Scientist: The target is a homeobox domain-containing protein from Bilateria, and the binder is an antibody Fv.

Target sequence: MGRNQKRKRRHRTIFTEEQLEQLEATFEKTHYPDVMLREELALKVDLKEERVEVWFKNRRAKWRKQKREQQEATKRAAAAAAAASADRAMRDREEKARRKIARSKKSITETS

Starting design: VH: DVQLQESGPSLVKPSQTLSLTCSVTGDSISINFWSWIRKFPGNRLEYMGYVGYSELTDYNPSLKSRISITRDTSKNQYYLDLNSVTTEDTATYYCANELLRYWGQGTLVTVSA VL: DIVLTQSPATLSVTPGNSVSLSCRASQSVRKMLHWYQQKSHESPRLLIKFASSLLSGIPSRFSGSGSGTDFTLSINSVETEDFGMYFCQQDYGDPDTFGGGTKLEIK

This is the structural model for those sequences.
Amino acid sequence: MGRNQKRKRRHRTIFTEEQLEQLEATFEKTHYPDVMLREELALKVDLKEERVEVWFKNRRAKWRKQKREQQEATKRAAAAAAAASADRAMRDREEKARRKIARSKKSITETS
Amino acid sequence: DVQLQESGPSLVKPSQTLSLTCSVTGDSISINFWSWIRKFPGNRLEYMGYVGYSELTDYNPSLKSRISITRDTSKNQYYLDLNSVTTEDTATYYCANELLRYWGQGTLVTVSA
Amino acid sequence: DIVLTQSPATLSVTPGNSVSLSCRASQSVRKMLHWYQQKSHESPRLLIKFASSLLSGIPSRFSGSGSGTDFTLSINSVETEDFGMYFCQQDYGDPDTFGGGTKLEIK
Repeated sequence: MGRNQKRKRRHRTIFTEEQLEQLEATFEKTHYPDVMLREELALKVDLKEERVEVWFKNRRAKWRKQKREQQEATKRAAAAAAAASADRAMRDREEKARRKIARSKKSITETS
Repeated sequence: DVQLQESGPSLVKPSQTLSLTCSVTGDSISINFWSWIRKFPGNRLEYMGYVGYSELTDYNPSLKSRISITRDTSKNQYYLDLNSVTTEDTATYYCANELLRYWGQGTLVTVSA
Repeated sequence: DIVLTQSPATLSVTPGNSVSLSCRASQSVRKMLHWYQQKSHESPRLLIKFASSLLSGIPSRFSGSGSGTDFTLSINSVETEDFGMYFCQQDYGDPDTFGGGTKLEIK
């Protein structure tokens, strides 16, 4: 497809695969491109600079959400581990108490 | 030309849900991110959150348990629901696009018994 | 949250004089700092994005500078239509935050 600045690519499909590849490559280098980098990238991917601003803002929001989800998963895993540890401690206390009762019962029998 | 217009009740009782609509003309809401901002008495502005394409939402953590921002692309509208309001939620509420370039005119919502 | 502190809270000026409004961030926001004007009974209007980029249609008497934590909005030769509230806003950190505003009023 020949390059045409008046085509409606940005309206129907937000970004082509080629545009996304270039945008993602730049995001890997920096999450906060300066004005020169945004203008350079806009020309390279044939988008208005404003659309590059939008893409990076959205991409940072996605990255932050992924980080929050990872942190929440870590907190749930830690809470589950703590609950499991407390459960084991409770079972150990119950077993220790049963053994203490059994020892007292045996001791009474032996003296008698 | 992108235009945004807030609508909804101007008075809400404490503990109820504040529900507002933003009607958008001149652009499709399905392809951008759409925000809610409020201005308290005393001129303090607070970014509340947005809803975007692919159902992505991001809310201010201070509101996270009470806020929902949704959209209806067939009506080209998006919505704010804020649960369990108190008098501290009294503010002028604005809808705006994701770059905060186009804003609605704002609607004052008073929370009072 | 990243706190933006604007000073002064109120700035009285005679039309024709120049002013500078300050915005200081509690931590670096790089250049992700934007300036808005809000006149009485109007919605906020974006003036400057990314610290120094003037929006199309905004008079050239407005300019912005700064990076990191310290930012300035300058108005060269204030005109009567410039009176109102000015807010800075950052979108580097989550959530977006606004400064408390500076009221520009006639002296």

How does this design sit on the target?

Colleague: Every structure and outcome here is computed rather than measured. Numbering runs sequentially along each chain, without an antibody scheme.

The heavy-chain loops lie along a target helix, touching V54, N58, A61 and K65. Light-chain aspartates pair with target K57 and R68, and light-chain K49 with target E49 and E53. Light-chain R30, M32 and Y92 gather around Y32 in a target loop.

Scientist: True or false: light-chain Y92E/G93K weakens predicted binding.

Colleague: True, it does. In CDR-L3, E92 still touches and hydrogen-bonds to target Y32 but loses a backbone hydrogen bond to target R64, and K93 finds no lasting partner. Light-chain D94 gains a salt bridge to that arginine. Either swap could explain the decline.

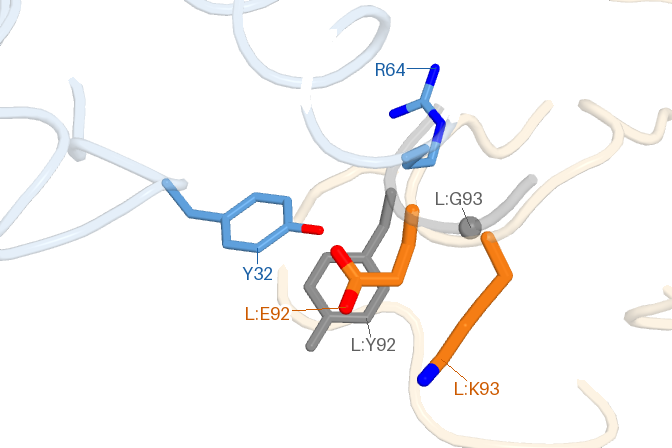
Light-chain Y92E/G93K near target Y32 and R64, with old side chains gray, new ones orange and target residues blue. Each close-up shows one of several predicted models, with close polar atoms joined by dashes; the discussion ignores those that don't recur across predictions.

Scientist: Does heavy-chain Y53R with light-chain Y92I make a better predicted binder?

Colleague: No, a worse one. In CDR-H2, Y53 rests against target I14 and hydrogen-bonds to target N58, while arginine holds neither. Light-chain I92 still touches target Y32 but loses the backbone hydrogen bonds. Both losses may matter.

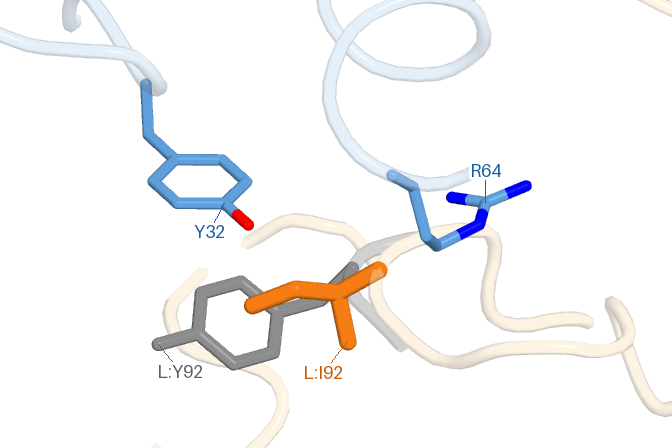
Light-chain Y92I near target Y32 and R64.

Scientist: Is heavy-chain S54D predicted to improve on the starting design?

Colleague: Yes, and this candidate becomes the current lead. The CDR-H2 serine has no stable partner, whereas aspartate forms a salt bridge with target K62. Heavy-chain Y53 also reaches target F15. An acid plausibly suits this basic stretch of helix.

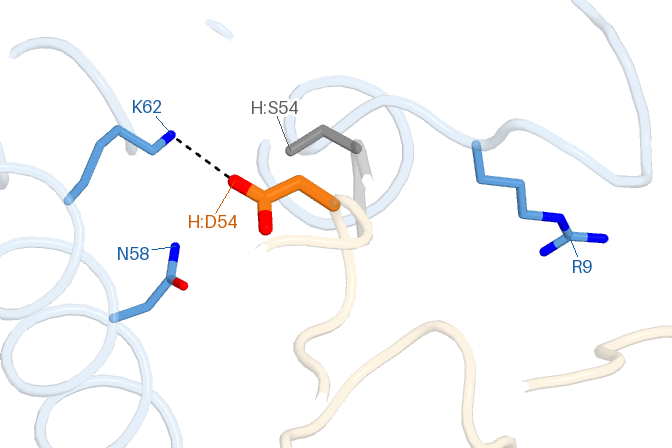
Heavy-chain S54D near target R9, N58 and K62.

Scientist: True or false: heavy-chain L99V is expected to bind more weakly than the current lead.

Colleague: True. The CDR-H3 leucine spans target E50, E53 and V54, while valine reaches only E50. The shorter side chain probably covers too little of the helix.

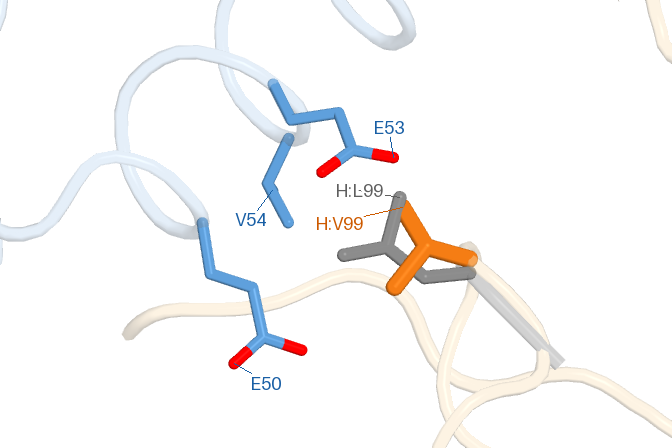
Heavy-chain L99V near target E50, E53 and V54.

Scientist: Does heavy-chain N32V improve predicted binding?

Colleague: No, it is about the same. The CDR-H1 asparagine only grazes target V54, and valine settles against both V54 and I14. However, heavy-chain I31 loses its contact with target I14, so gain and loss may cancel. The swap is not kept.

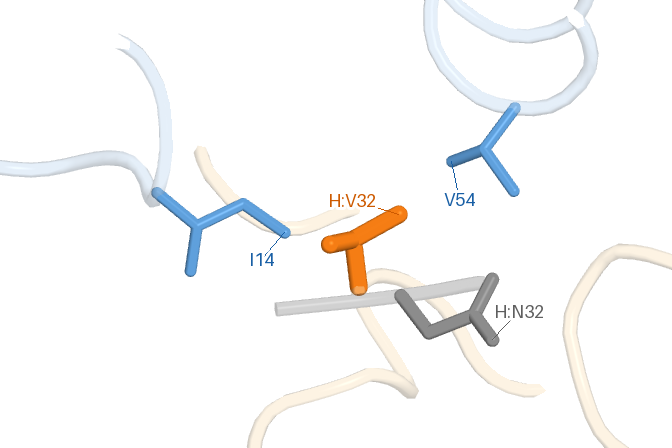
Heavy-chain N32V near target I14 and V54.

Scientist: Is heavy-chain R101E a predicted improvement on the current lead?

Colleague: No, a large step backward. This CDR-H3 arginine forms a salt bridge with target E50, and glutamate would put acid against acid. Repulsion is only an inference, since the candidate cannot be placed reliably on the target.

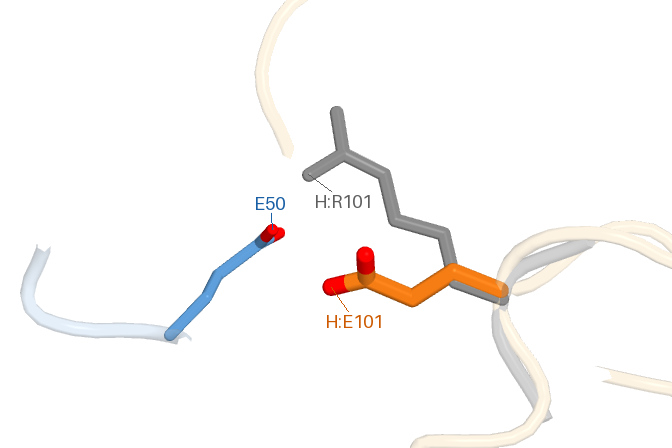
Heavy-chain R101E, laid onto the earlier design's pose, near target E50.

Scientist: True or false: light-chain M32Y/Y92F weakens modelled binding.

Colleague: False, it strengthens it in the prediction, and both swaps join the current lead. Both rings lie against target Y32. The new CDR-L1 tyrosine also hydrogen-bonds to the backbone of target P33, a bond methionine lacks. Further hydrogen bonds link light-chain R30 and the F92 backbone to target Y32, and heavy-chain Y50 to target N58. The swaps arrive together, so neither takes sole credit.

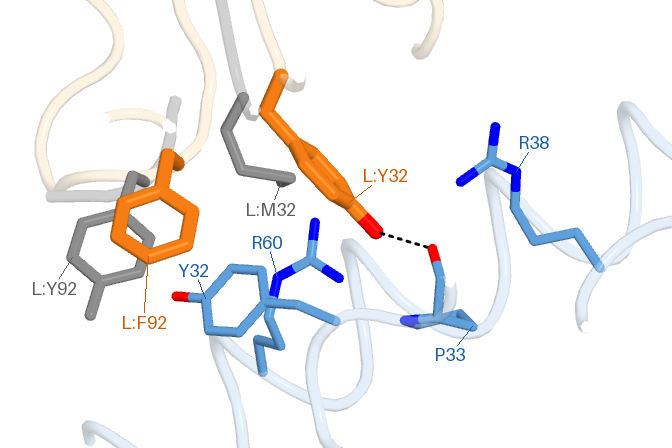
Light-chain M32Y/Y92F near target Y32, P33, R38 and R60.

Scientist: Does heavy-chain R101L with light-chain F50G make a better predicted binder?

Colleague: No, a far worse one. Leucine cannot keep the salt bridge to target E50, and glycine removes the CDR-L2 ring that lies against target R38 and E53. Lost charge pairing and lost packing probably both contribute.

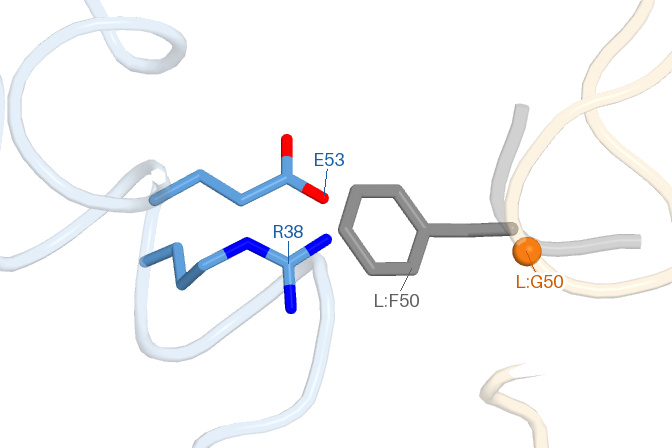
Light-chain F50G near target R38 and E53.

Scientist: Is heavy-chain Y53F expected to improve on the current lead?

Colleague: No, they are roughly equal, so tyrosine stays. In the current lead it only brushes target F15 and N58. Phenylalanine sits more closely against these and target I14, without evident benefit, and the hydroxyl appears dispensable.

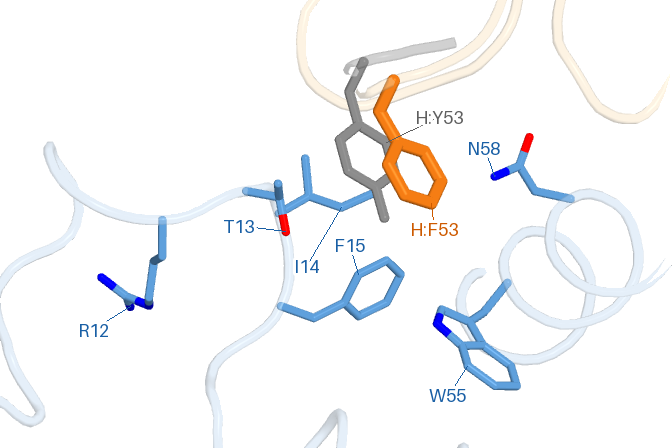
Heavy-chain Y53F near target I14, F15 and N58.

Scientist: True or false: light-chain F92W weakens predicted binding.

Colleague: True, and greatly. Tryptophan keeps both the packing and the backbone hydrogen bond with target Y32, so the contacts do not explain the drop. The larger ring may be hard to accommodate.

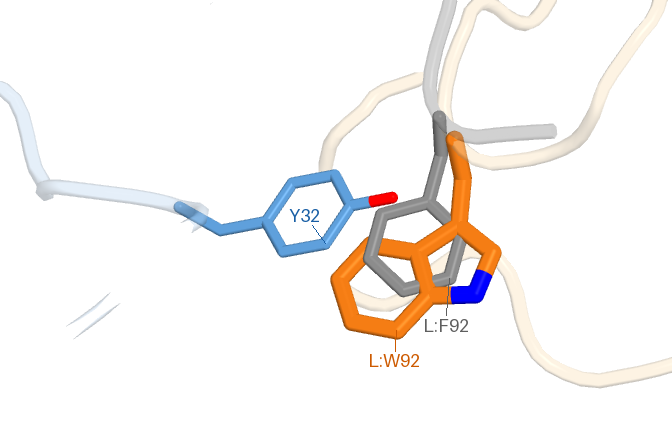
Light-chain F92W near target Y32.

Scientist: Does heavy-chain F33D improve computed binding?

Colleague: No, it worsens it. The CDR-H1 phenylalanine covers target V54 and N58. Aspartate hydrogen-bonds to N58 but lets go of V54, and the salt bridge from light-chain K49 to target E49 also disappears. A charged group seems a poor substitute for nonpolar contact here.

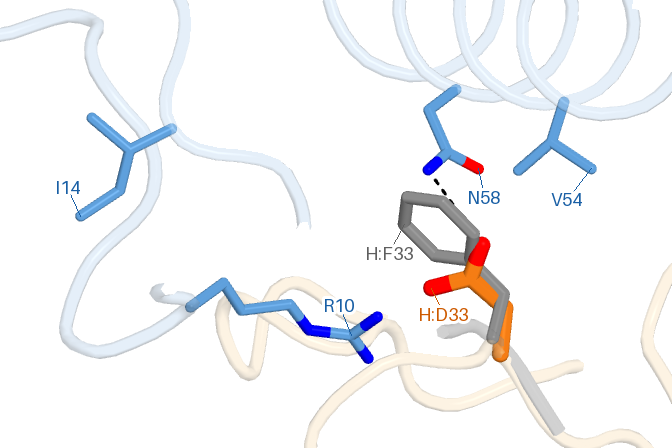
Heavy-chain F33D near target I14, V54 and N58.

Scientist: Is light-chain Y32H a predicted improvement?

Colleague: No, a large setback. Histidine still touches target Y32 but loses the hydrogen bond to the backbone of target P33. This suggests that tyrosine's longer reach and hydroxyl matter, beyond simply having a ring.

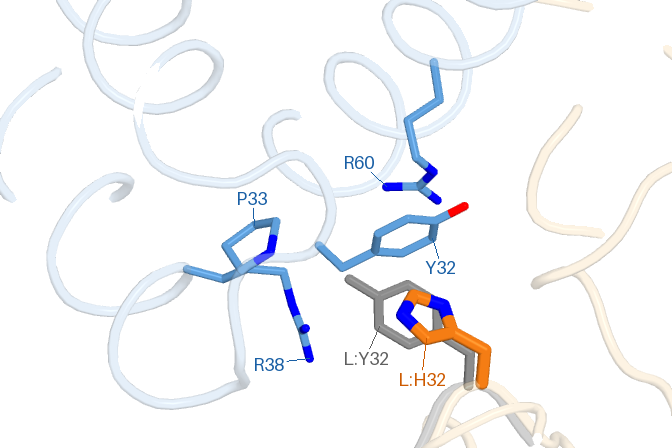
Light-chain Y32H near target Y32 and P33.

Scientist: True or false: heavy-chain Y53R with light-chain F50I weakens predicted binding.

Colleague: True, by a wide margin. The candidate removes the ring beside target F15 and N58 and the ring against target R38 and E53. No trustworthy bound arrangement emerges, so the new contacts and each swap's share remain unknown.

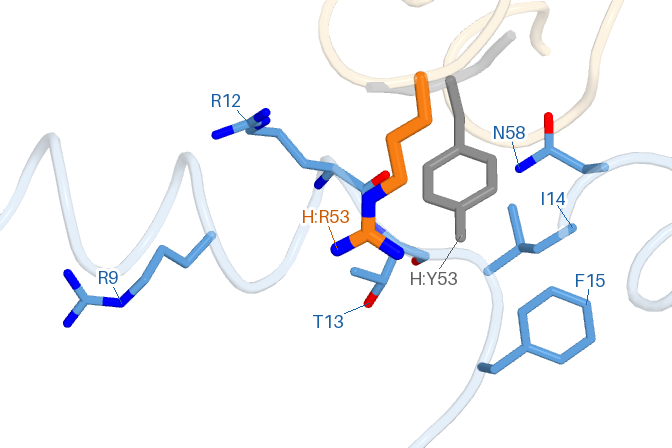
Heavy-chain Y53R, laid onto the earlier design's pose, near target I14, F15 and N58.

Scientist: Does heavy-chain Y50R with light-chain D96W make a better modelled binder?

Colleague: No, a much worse one, and the antibody shifts on the target. Heavy-chain Y50 hydrogen-bonds to target N58 and touches target A61, whereas arginine brings positive charge close to target R64. Light-chain W96 touches target K57 but cannot keep aspartate's salt bridge to it. Both swaps seem poorly matched to a basic helix.

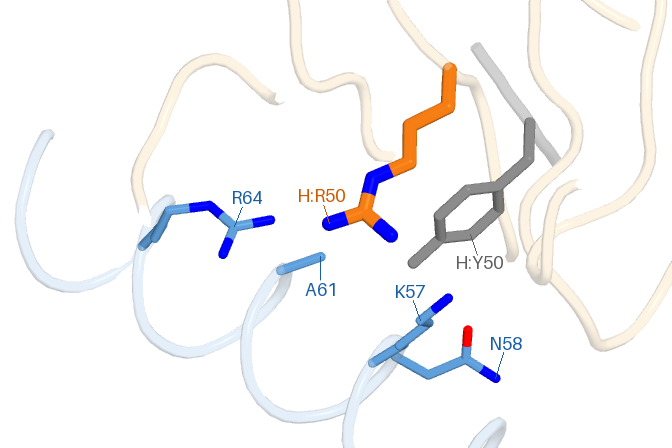
Heavy-chain Y50R near target K57, N58, A61 and R64.

Scientist: Is heavy-chain D54W predicted to improve on the current lead?

Colleague: No, it is a step backward. Neither residue holds a lasting target contact in this comparison, so direct contacts do not explain it. Heavy-chain Y50 loses its hydrogen bond to target N58, and the added bulk or the missing negative charge could be responsible.

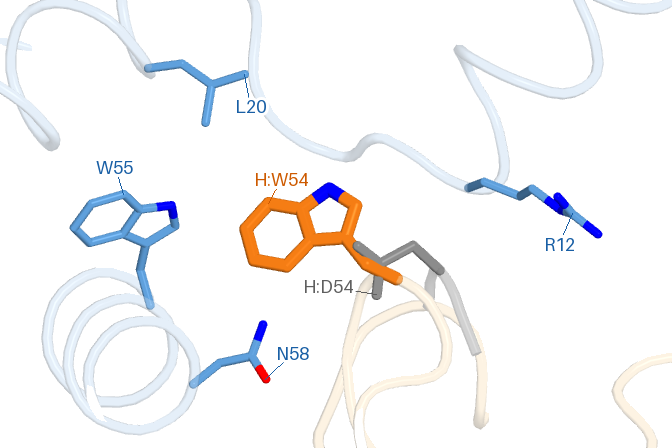
Heavy-chain D54W near target R12, W55 and N58.

Scientist: True or false: light-chain Y32M/D94E weakens expected binding.

Colleague: True. Methionine stays against target Y32 but loses the bond to target P33. Light-chain E94 still touches target R64, though its salt bridge moves from there to target R68. Heavy-chain D58 also loses target A61 and R64, and heavy-chain Y50 its bond to target N58. This fits a preference for tyrosine at light-chain 32, without isolating it.

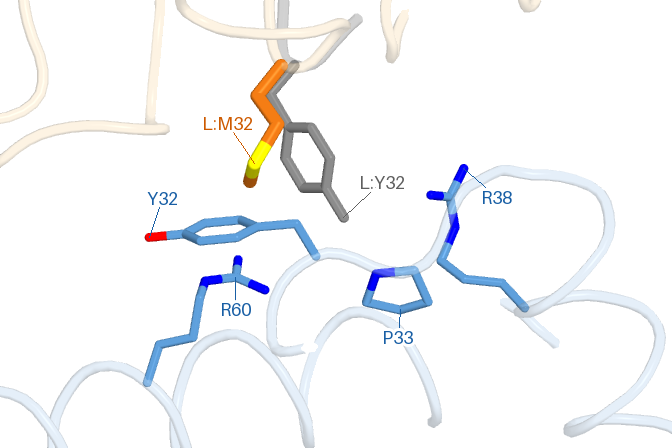
Light-chain Y32M near target Y32 and P33.

Scientist: Does heavy-chain F33L make a better predicted binder?

Colleague: Yes, and it becomes the current lead. Leucine keeps target V54 and N58 and adds K57. Heavy-chain E98 and L99 also close in on that lysine, with E98 forming a salt bridge, although both release target V54 and L99 leaves target E50. A smaller side chain that is still nonpolar may let the loops settle around target K57.

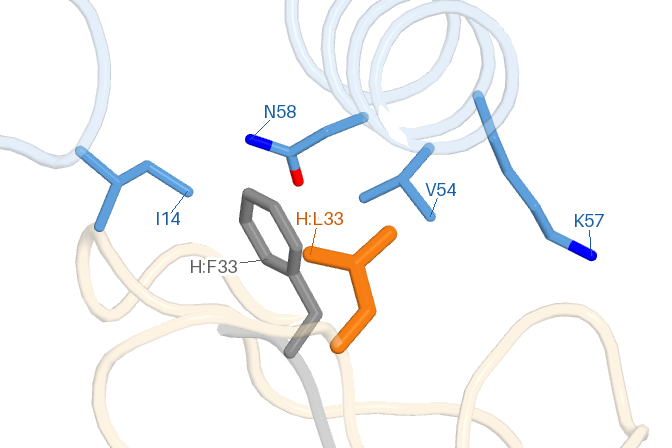
Heavy-chain F33L near target V54, K57 and N58.

Scientist: Is heavy-chain D54E a predicted improvement?

Colleague: No, it is roughly equal, so aspartate stays. Here aspartate hydrogen-bonds to target N58, while glutamate has no fixed partner. Neighboring CDR-H2 residues gain packing that may compensate, and the charge may matter more than any particular bond.

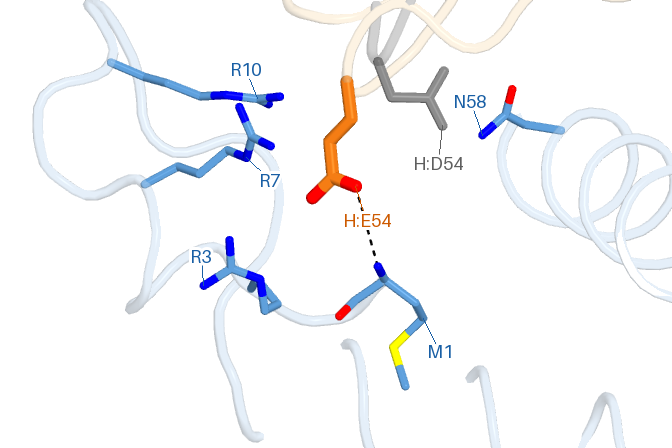
Heavy-chain D54E near target R7, R10 and N58.

Scientist: Which design comes out best overall?

Colleague: The one carrying heavy-chain F33L/S54D and light-chain M32Y/Y92F. It is predicted to bind far better than the start, with a confidently modelled interface.

Final design: VH: DVQLQESGPSLVKPSQTLSLTCSVTGDSISINLWSWIRKFPGNRLEYMGYVGYDELTDYNPSLKSRISITRDTSKNQYYLDLNSVTTEDTATYYCANELLRYWGQGTLVTVSA VL: DIVLTQSPATLSVTPGNSVSLSCRASQSVRKYLHWYQQKSHESPRLLIKFASSLLSGIPSRFSGSGSGTDFTLSINSVETEDFGMYFCQQDFGDPDTFGGGTKLEIK

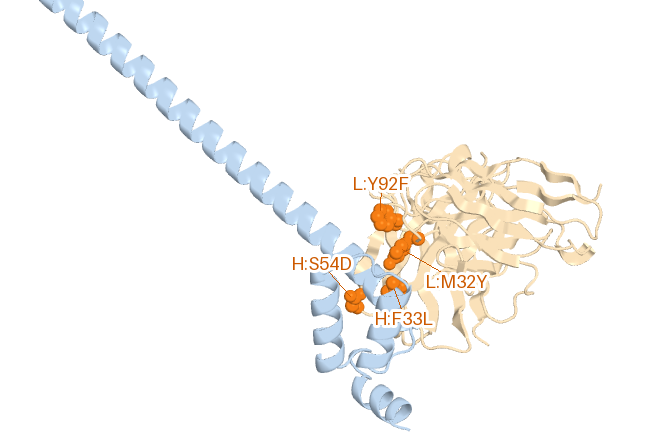
The whole final complex, with the target pale blue, the binder pale orange and side chains that differ from the start as orange spheres.

Scientist: What does this target want from a binder?

Colleague: The predictions favor matching charges along its helix. Heavy-chain R101 and light-chain K49 meet the target's acidic E49, E50 and E53. Farther along, heavy-chain E98 and light-chain D96 pair with target K57, and heavy-chain D58 and light-chain D94 with target R64. Either acid serves at heavy-chain 54.

They also favor side chains of a fitting size: leucine at heavy-chain 33 and 99, tyrosine or phenylalanine at heavy-chain 53, and light-chain Y32 and F92 around target Y32, with the binder's tyrosine reaching the backbone of target P33. Heavy-chain Y50 and light-chain F50 look worth keeping, though they change only in paired swaps.

The predictions argue against reversing the charge at heavy-chain 101, putting aspartate at heavy-chain 33, shortening heavy-chain 99 or placing histidine at light-chain 32. They disfavor tryptophan at light-chain 92 and heavy-chain 54, and, on evidence from paired swaps alone, arginine at heavy-chain 50 or 53.